Student: The target is a nuclear transport factor 2 family protein from Pelagibacterium, and its sequence is: MDEPERIVTSWCDAITRRDKDAFLGLCHEAVAFYGPEGAGVGHEVVSDWFDAEPMRITIKDMRTDGLTVRLDHHIDWLDANGDVEYEADNAAQIEIRDAKVYSYRRVEEPPHVAEDPVVSP
The parent to begin with is a 91-residue minibinder: MRAELEKELRSGEVVRVTLELDDETYEILRRDAERMGFLNRAEGTEDPEYRAALRKVRVYIELPPGADGFTADDAEDVRPESILREIERQQ

Predicted structure:
């Protein structure tokens, strides 16, 4: 397993385990999270995000190109009782810098965003 | 301190940016930006004081309603250094 993939795995595991110190320790000082309505930058921003809704991340696949990791994951968002309130399969692009997560950007599914799988007759 | 500004991304979208940090942190980051003028823009990320200050910065960026989201190229426009330069430019 490549160093970037090991970092992303530990980062996702910290989120799933609810280990905030481990999560922040794997985040670059200027870490940026990108979403459809905006973005947030900095440890205090991602700390608030970590606390806002507990989630469990299951890694389905990772592809690495240098320090960029394309992550296919299943996310369970949990309610106060620990039950799944919402779930989704998504892709994300993660950039590693200084052995830490520098950016996390949720993306459309790569094959589905670029091409519909049923285009062949 | 708290600064609110509008910034045009290279995509053409105009976003609302909120930067929050304490005054001590702002002075550290501003001082390093001025010092980097001597050092050709390529250094400074190794400075422990600078890196510690970055951990205390909050940046929030709001896309306008109906925007298509961020691209990979927008990352450079929303870095704390880019936001700080824009604040200095607008003030």
């Amino acid at each position: 397993m490549d160093e970037p993939e090991r970092i992303v795995t530990s980062w996702c595991d910290a989120i799933t385990r609810r280990d905030k110190d481990a999560f922040l320790g794997l985040c670059h000082e200027a870490v940026a999270f990108y979403g459809p309505e905006g973005a947030g930058v900095g440890h205090e921003v991602v700390s608030d995000w970590f606390d806002a809704e507990p989630m469990r991340i299951t890694i389905k696949d990772m592809r690495t190109d240098g320090l960029t990791v394309r992550l296919d994951h299943h996310i369970d968002w949990l309610d106060a009782n620990g039950d799944v309130e919402y779930e989704a399969d998504n892709a994300a692009q993660i950039e590693i810098r200084d052995a830490k997560v520098y950016s996390y950007r949720r993306v459309e599914e790569p094959p589905h965003v670029a091409e519909d799988p049923v285009v062949s007759p | 301190m708290r600064a609110e500004l509008e910034k045009e991304l290279r995509s053409g979208e105009v976003v609302r940016v909120t930067l929050e940090l304490d005054d001590e942190t702002y002075e550290i980051l501003r001082r390093d930006a001025e010092r980097m003028g001597f050092l050709n823009r390529a250094e400074g990320t190794e400075d422990p004081e600078y890196r510690a200050a970055l951990r205390k910065v909050r940046v929030y960026i709001e896309l306008p309603p109906g925007a298509d989201g961020f691209t990979a190229d927008d990352a450079e426009d929303v870095r704390p250094e880019s936001i700080l330069r824009e604040i200095e430019r607008q003030q």
Every structure and every binding outcome we discuss is computed by a structure prediction model; none has been measured in an assay.

Student: The first candidate is A42E + R79F. A42 is in the binder's helix 2 and R79 in a loop. How does it compare with the parent?

Tutor: Binding is predicted to be much weaker than the parent's, so the parent stays. The binder's R79 hydrogen-bonds to the target's Y102, although it also sits near the target's R97, a like charge. A42 has no lasting contact. With both mutations, the model no longer settles on a pose it trusts. Phenylalanine can't replace R79's side-chain hydrogen bond, which may be part of the reason, but this pair doesn't separate the two mutations.

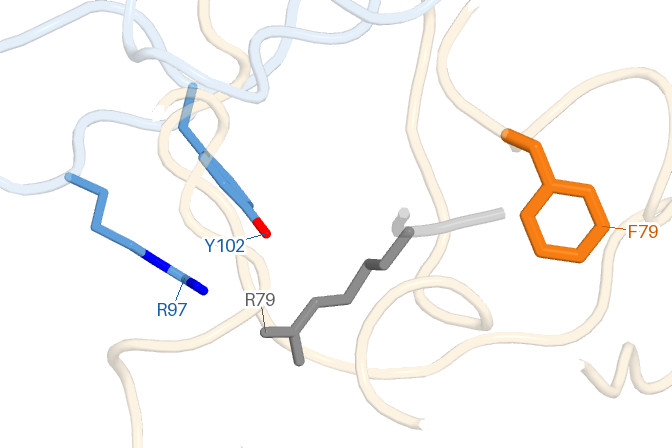
R79F in the binder, with the old side chain in gray, the new one in orange and the target's R97 and Y102 in blue. Dashes in these pictures mark polar contacts in a single prediction; the discussion ignores those that don't recur across predictions.

Student: Next is L54N + L63M, on the same parent. L54 is in helix 3 and L63 in a loop. Helpful or harmful?

Tutor: Harmful, by a wide margin, in the prediction; the parent is unchanged. L54 rests against the target's E29. L63 lies against the target's E37 and G38, and its backbone pairs with E37's. The candidate has no reliable pose to show what becomes of these contacts. Asparagine is polar, so it probably gives up some of leucine's greasy contact at 54. L63M keeps a hydrophobic side chain, and the contacts don't say whether it matters.

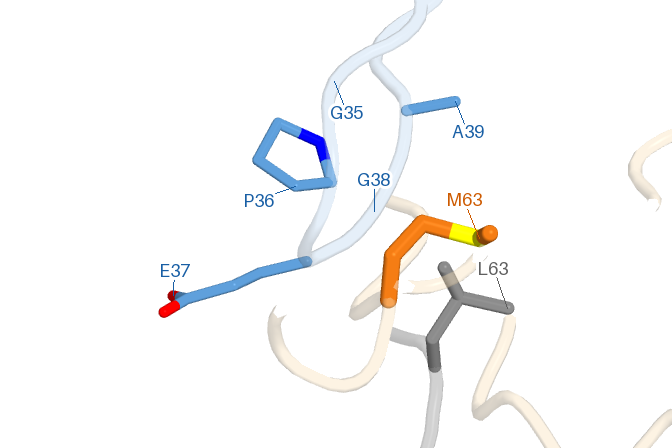
L63M in the binder, laid onto the earlier pose, with the target's G35, P36, E37, G38 and A39.

Student: Does L54F + E62A change how the binder binds? E62 is in strand 3.

Tutor: It seems to: predicted binding weakens, though less drastically than for the two candidates before it. The parent stays. L54 has its contact with the target's E29, while E62 only grazes the target's E37 and G38. Again the model offers no dependable pose. Phenylalanine is much bulkier than leucine and may not fit beside E29, but E62A came along too, so the cause remains open.

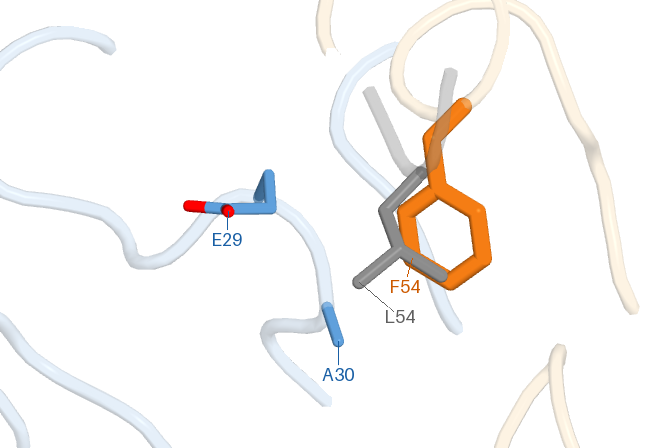
L54F in the binder, with the target's E29 and A30.

Student: Now L54V + G69I + A75E. G69 is in a loop and A75 in helix 4. What is expected relative to the parent?

Tutor: Likely improved, so this candidate becomes the new parent. V54 still touches the target's E29 and now reaches A30. I69 lies against the target's Y34, and its backbone hydrogen-bonds to R105. The biggest change is at 75: alanine only brushed Y34, whereas E75 lies against it, hydrogen-bonds to S103 and forms a salt bridge with R105. F70, which wasn't mutated, trades its contacts with Y34, G38 and A39 for one with R105. The opposite charges of E75 and R105 are a plausible source of the gain, but three mutations share it.

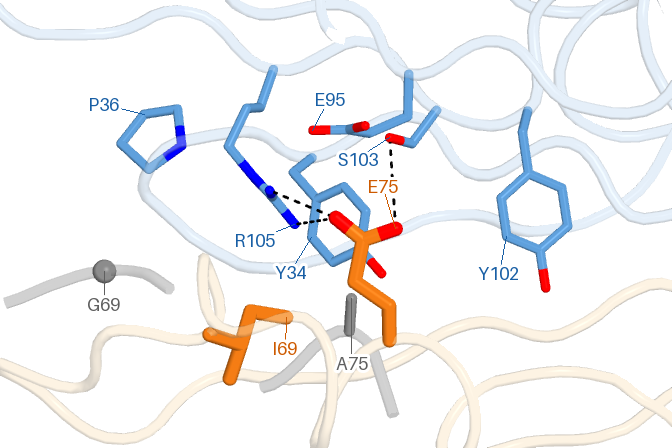
A75E and G69I in the binder, with the target's Y34, P36, E95, Y102, S103 and R105.

Student: On that new parent, is R41S + A42E helpful or harmful? Both positions are in helix 2.

Tutor: Helpful, according to the prediction, and it's carried forward as the parent. Yet neither position has a steady contact with the target, before or after. What changes is elsewhere: the binder's R79 now touches the target's A30 and hydrogen-bonds to Y34. Why helix 2 mutations should bring that about, the contacts don't explain. Note that A42E also appeared beside R79F in the first candidate; here, without R79F, it sits in a candidate that improves.

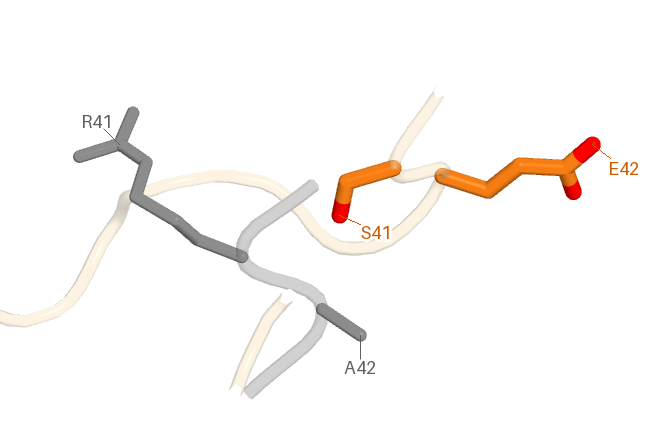
R41S and A42E in the binder, with the old binder laid onto the new pose and no target residue close enough to draw.

Student: Does E62Q + R79F affect binding?

Tutor: It appears to: binding is predicted to weaken greatly, and the parent is kept. In this parent, R79 is busier than it was at the start. Its side chain hydrogen-bonds to the backbone of the target's A30 and Y102, and also to Y34 and Y102 themselves. E62 merely grazes E37. No trustworthy pose comes back for the candidate. Phenylalanine has no charge or hydrogen-bonding group in its side chain, so losing R79's network is a reasonable suspect, with E62Q not ruled out.

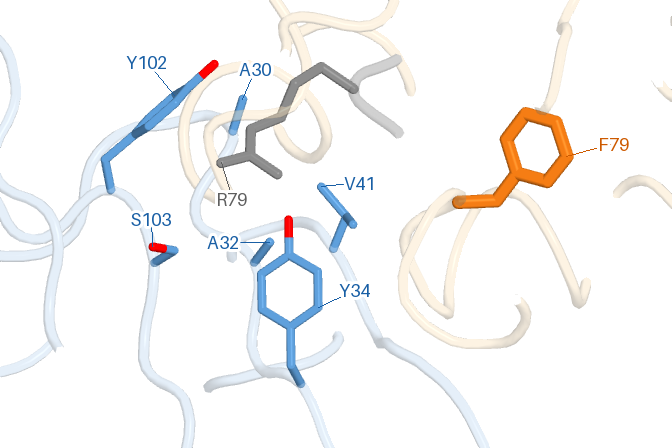
R79F in the binder, laid onto the earlier pose, with the target's A30, A32, Y34, V41, Y102 and S103.

Student: What about R58F + R79F, with R58 in strand 3?

Tutor: Likely impaired relative to the parent, and severely, so nothing is carried forward. R58 lies along the target's E44 and V45 and forms salt bridges with E44 and D48, both acidic. R79 has the hydrogen bonds just described. Phenylalanine can make neither kind of contact through its side chain, and the model finds no pose it can stand behind. Removing two charged anchors together probably hurts, but their shares can't be divided.

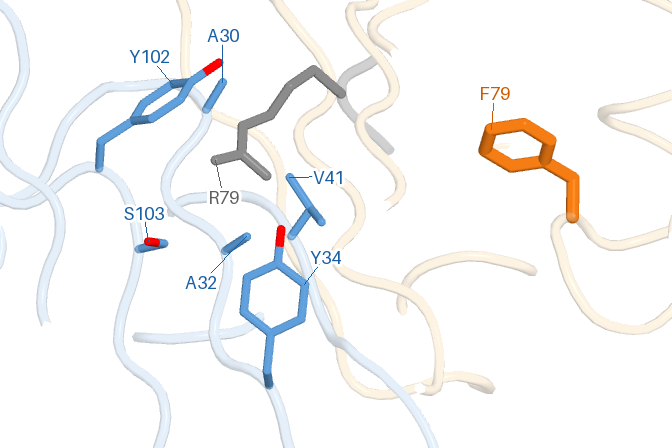
R79F in the binder, from the R58F + R79F candidate, laid onto the earlier pose, with the target's A30, A32, Y34, V41, Y102 and S103.

Student: V59W + F70H next. V59 is in strand 3 and F70 in a loop. Helpful or harmful?

Tutor: Harmful, and strongly so, in the prediction; the parent holds. V59 pairs backbone to backbone with the target's V41 and also touches it with its side chain. F70 lies against Y34 and R105. With the mutations, the pose is no longer reliable. Tryptophan is far larger than valine and may crowd the strand pairing, though F70H also swaps a greasy ring for a more polar one.

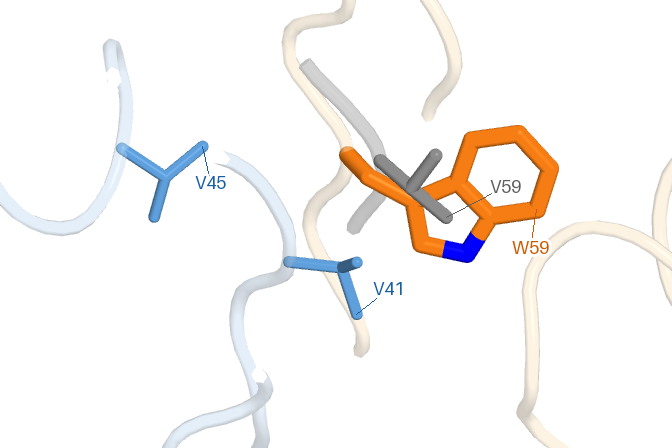
V59W in the binder, with the target's V41 and V45.

Student: Does R55A + E76R alter binding? R55 is in helix 3 and E76 in helix 4.

Tutor: It seems to: binding is predicted to weaken a great deal, and the parent stays. R55 lies against the target's E29 and H43, with the like-charged K100 nearby. E76 forms a salt bridge with R97 and hydrogen-bonds to Y102. The candidate has no dependable pose. Arginine at 76 would bring a positive charge toward the positive R97, which likely counts against it; R55A may add to the damage.

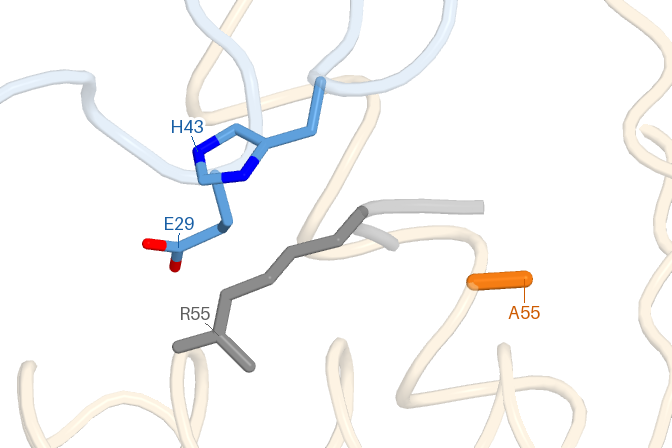
R55A in the binder, laid onto the earlier pose, with the target's E29 and H43.

Student: And I61T + L63A? I61 is in strand 3.

Tutor: Likely impaired relative to the parent, by a large margin, so the parent remains. I61 and L63 pair through their backbones with the target's A39 and E37, and L63's side chain also covers E37 and G38. The model can't place the candidate with confidence. Alanine is much smaller than leucine and would probably cover less there, but I61T is an equally open suspect.

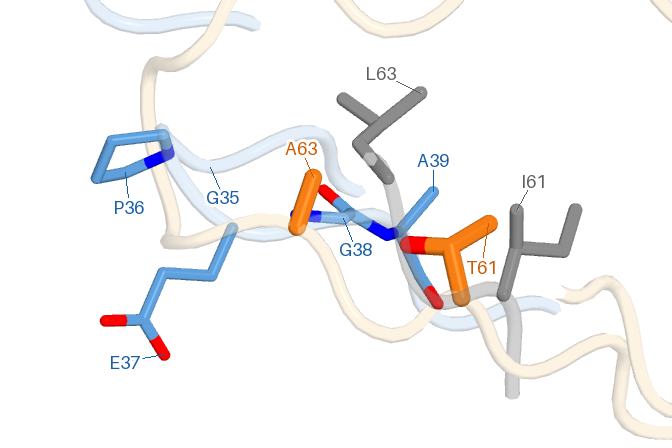
L63A and I61T in the binder, laid onto the earlier pose, with the target's G35, P36, E37, G38 and A39.

Student: Is R58F + D68E + R79F helpful or harmful? D68 is in a loop.

Tutor: Harmful, again heavily, as predicted, and it isn't adopted. D68 has no steady contact with the target and keeps its charge as glutamate. R58 and R79 carry the salt bridges and hydrogen bonds we've covered, and no reliable pose shows anything replacing them. The likeliest reason is still the loss of those polar contacts, shared between two positions.

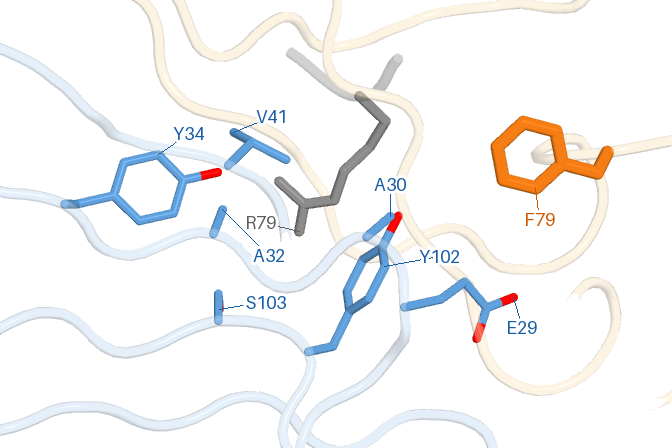
R79F in the binder, from the R58F + D68E + R79F candidate, laid onto the earlier pose, with the target's E29, A30, A32, Y34, V41, Y102 and S103.

Student: Does E76A + R79H change binding?

Tutor: Yes, it seems to: predicted binding drops sharply, and the parent is kept. This time there's a pose to read. A76 has no lasting contact, so E76's salt bridge with R97 and hydrogen bond to Y102 are gone. H79 touches E29 and A30 but makes none of R79's hydrogen bonds. P80 gains a contact with A30, which evidently doesn't compensate. Lost polar contacts at both positions probably explain the drop.

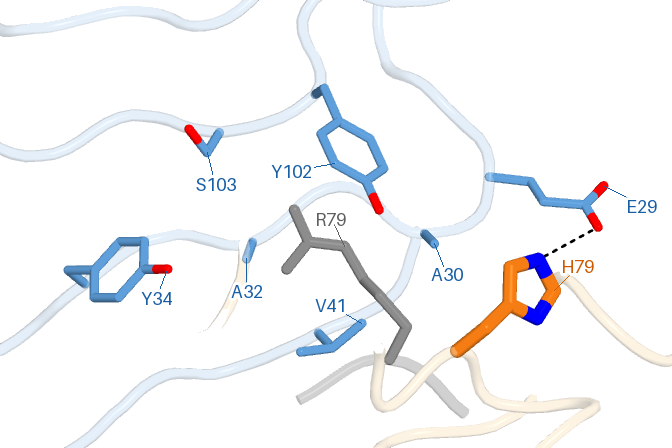
R79H in the binder, with the target's E29, A30, A32, Y34, V41, Y102 and S103.

Student: What is expected of R55T + V57W, with V57 in a loop?

Tutor: Likely much worse than the parent, which therefore stays. Locally, little looks wrong: T55 still touches E29 and H43 and gains backbone pairing with H43 and E44, while W57 lies against V41, where valine only brushed V41 and G42. But E76, unmutated, loses its salt bridge with R97 and its hydrogen bond to Y102. That distant loss may be the reason, though which mutation causes it is unclear.

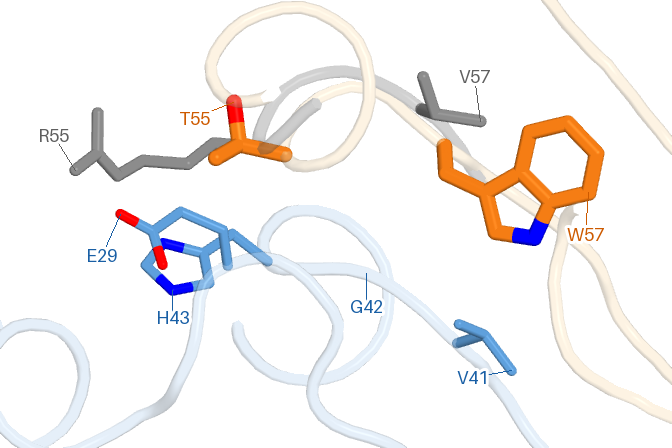
R55T and V57W in the binder, with the target's E29, V41, G42 and H43.

Student: K56R + R58K keeps every charge. Helpful or harmful?

Tutor: Harmful, and by a large margin, in the prediction; the parent is unchanged. K58 still lies against E44 and V45 and keeps the salt bridge with E44, but the one with D48 disappears. K56 had only a passing contact with E44, and R56 has none that lasts. Losing the D48 partner is the clearest change, so positive charge alone may not be enough at 58.

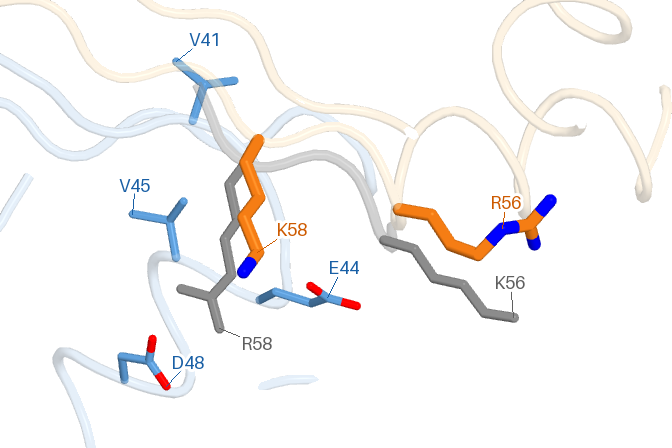
R58K and K56R in the binder, with the target's V41, E44, V45 and D48.

Student: Does E62K + I69G affect binding? The second mutation restores the original glycine.

Tutor: It seems to: binding is predicted to improve, and this candidate becomes the parent. The contacts change little. K62 makes only fleeting contact with E37, G38 and P121, and position 69 had no steady contact in this parent anyway. E75 also no longer sits near the like-charged E95. A positive side chain near E37 should suit it better than a negative one, which may help, but the gain belongs to the pair.

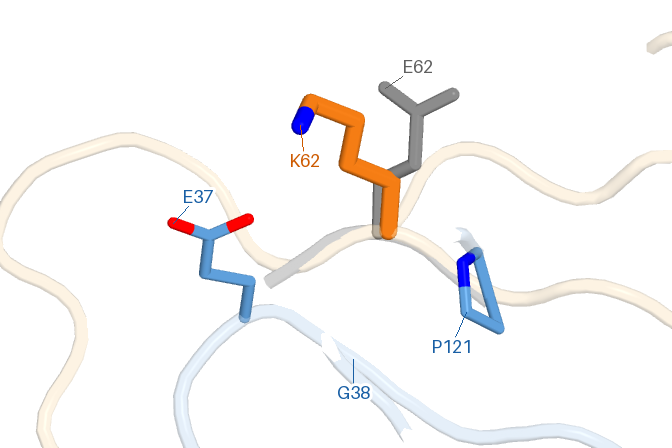
E62K in the binder, with the target's E37, G38 and P121.

Student: And I61Y + L63N + T71Q, with T71 in a loop?

Tutor: Likely impaired relative to the parent, and badly, so the parent stands. I61 and L63 supply the backbone pairing with A39 and E37, and T71 only grazes R105. The model gives no pose worth trusting. Asparagine is more polar than leucine and probably covers E37 and G38 less well, but the three mutations can't be told apart.

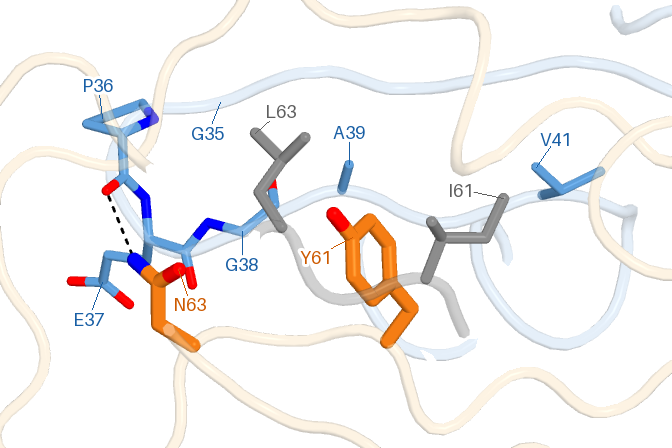
I61Y and L63N in the binder, with the target's G35, P36, E37, G38, A39 and V41.

Student: So which design is the overall best?

Tutor: The parent that came from E62K + I69G. Relative to the start it carries R41S, A42E, L54V, E62K and A75E, and its predicted binding is far better than the starting design's.
The final sequence is: MRAELEKELRSGEVVRVTLELDDETYEILRRDAERMGFLNSEEGTEDPEYRAAVRKVRVYIKLPPGADGFTADDEEDVRPESILREIERQQ

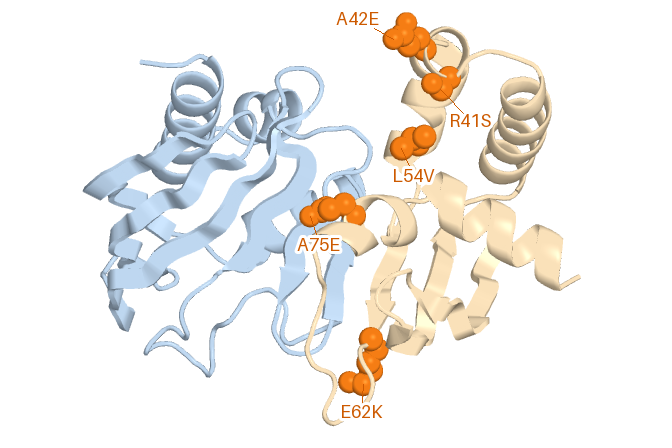
The whole final complex, with the target in pale blue, the binder in pale orange and the side chains that differ from the start as orange spheres.

Student: What does this target want from a binder?

Tutor: The predictions favor charged side chains matched to the target's own charges. Arginine at 58 serves the acidic E44 and D48; phenylalanine and even lysine appear only in much weaker candidates. Glutamate at 75 and 76 faces R105 and R97, and both candidates that changed E76 fall sharply. Arginine at 79 should stay, for its hydrogen bonds to Y102: every candidate with phenylalanine or histidine there does far worse, though always alongside another mutation. R55, beside E29 and H43, also looks worth keeping, with the same doubt.

The strand from 59 to 63 pairs with the target's V41, A39 and E37. There the predictions favor keeping V59, I61 and L63, and avoiding bulkier, smaller or more polar replacements; even L63M sits in a failing pair. At 54, a compact greasy residue such as valine is favored over asparagine or phenylalanine, and F70 is best left aromatic. Lysine at 62 looks favorable near E37, but it was only tried with I69G. Finally, helix 2 shows that a mutation can accompany a predicted gain without touching the target, so contacts alone don't tell the whole story.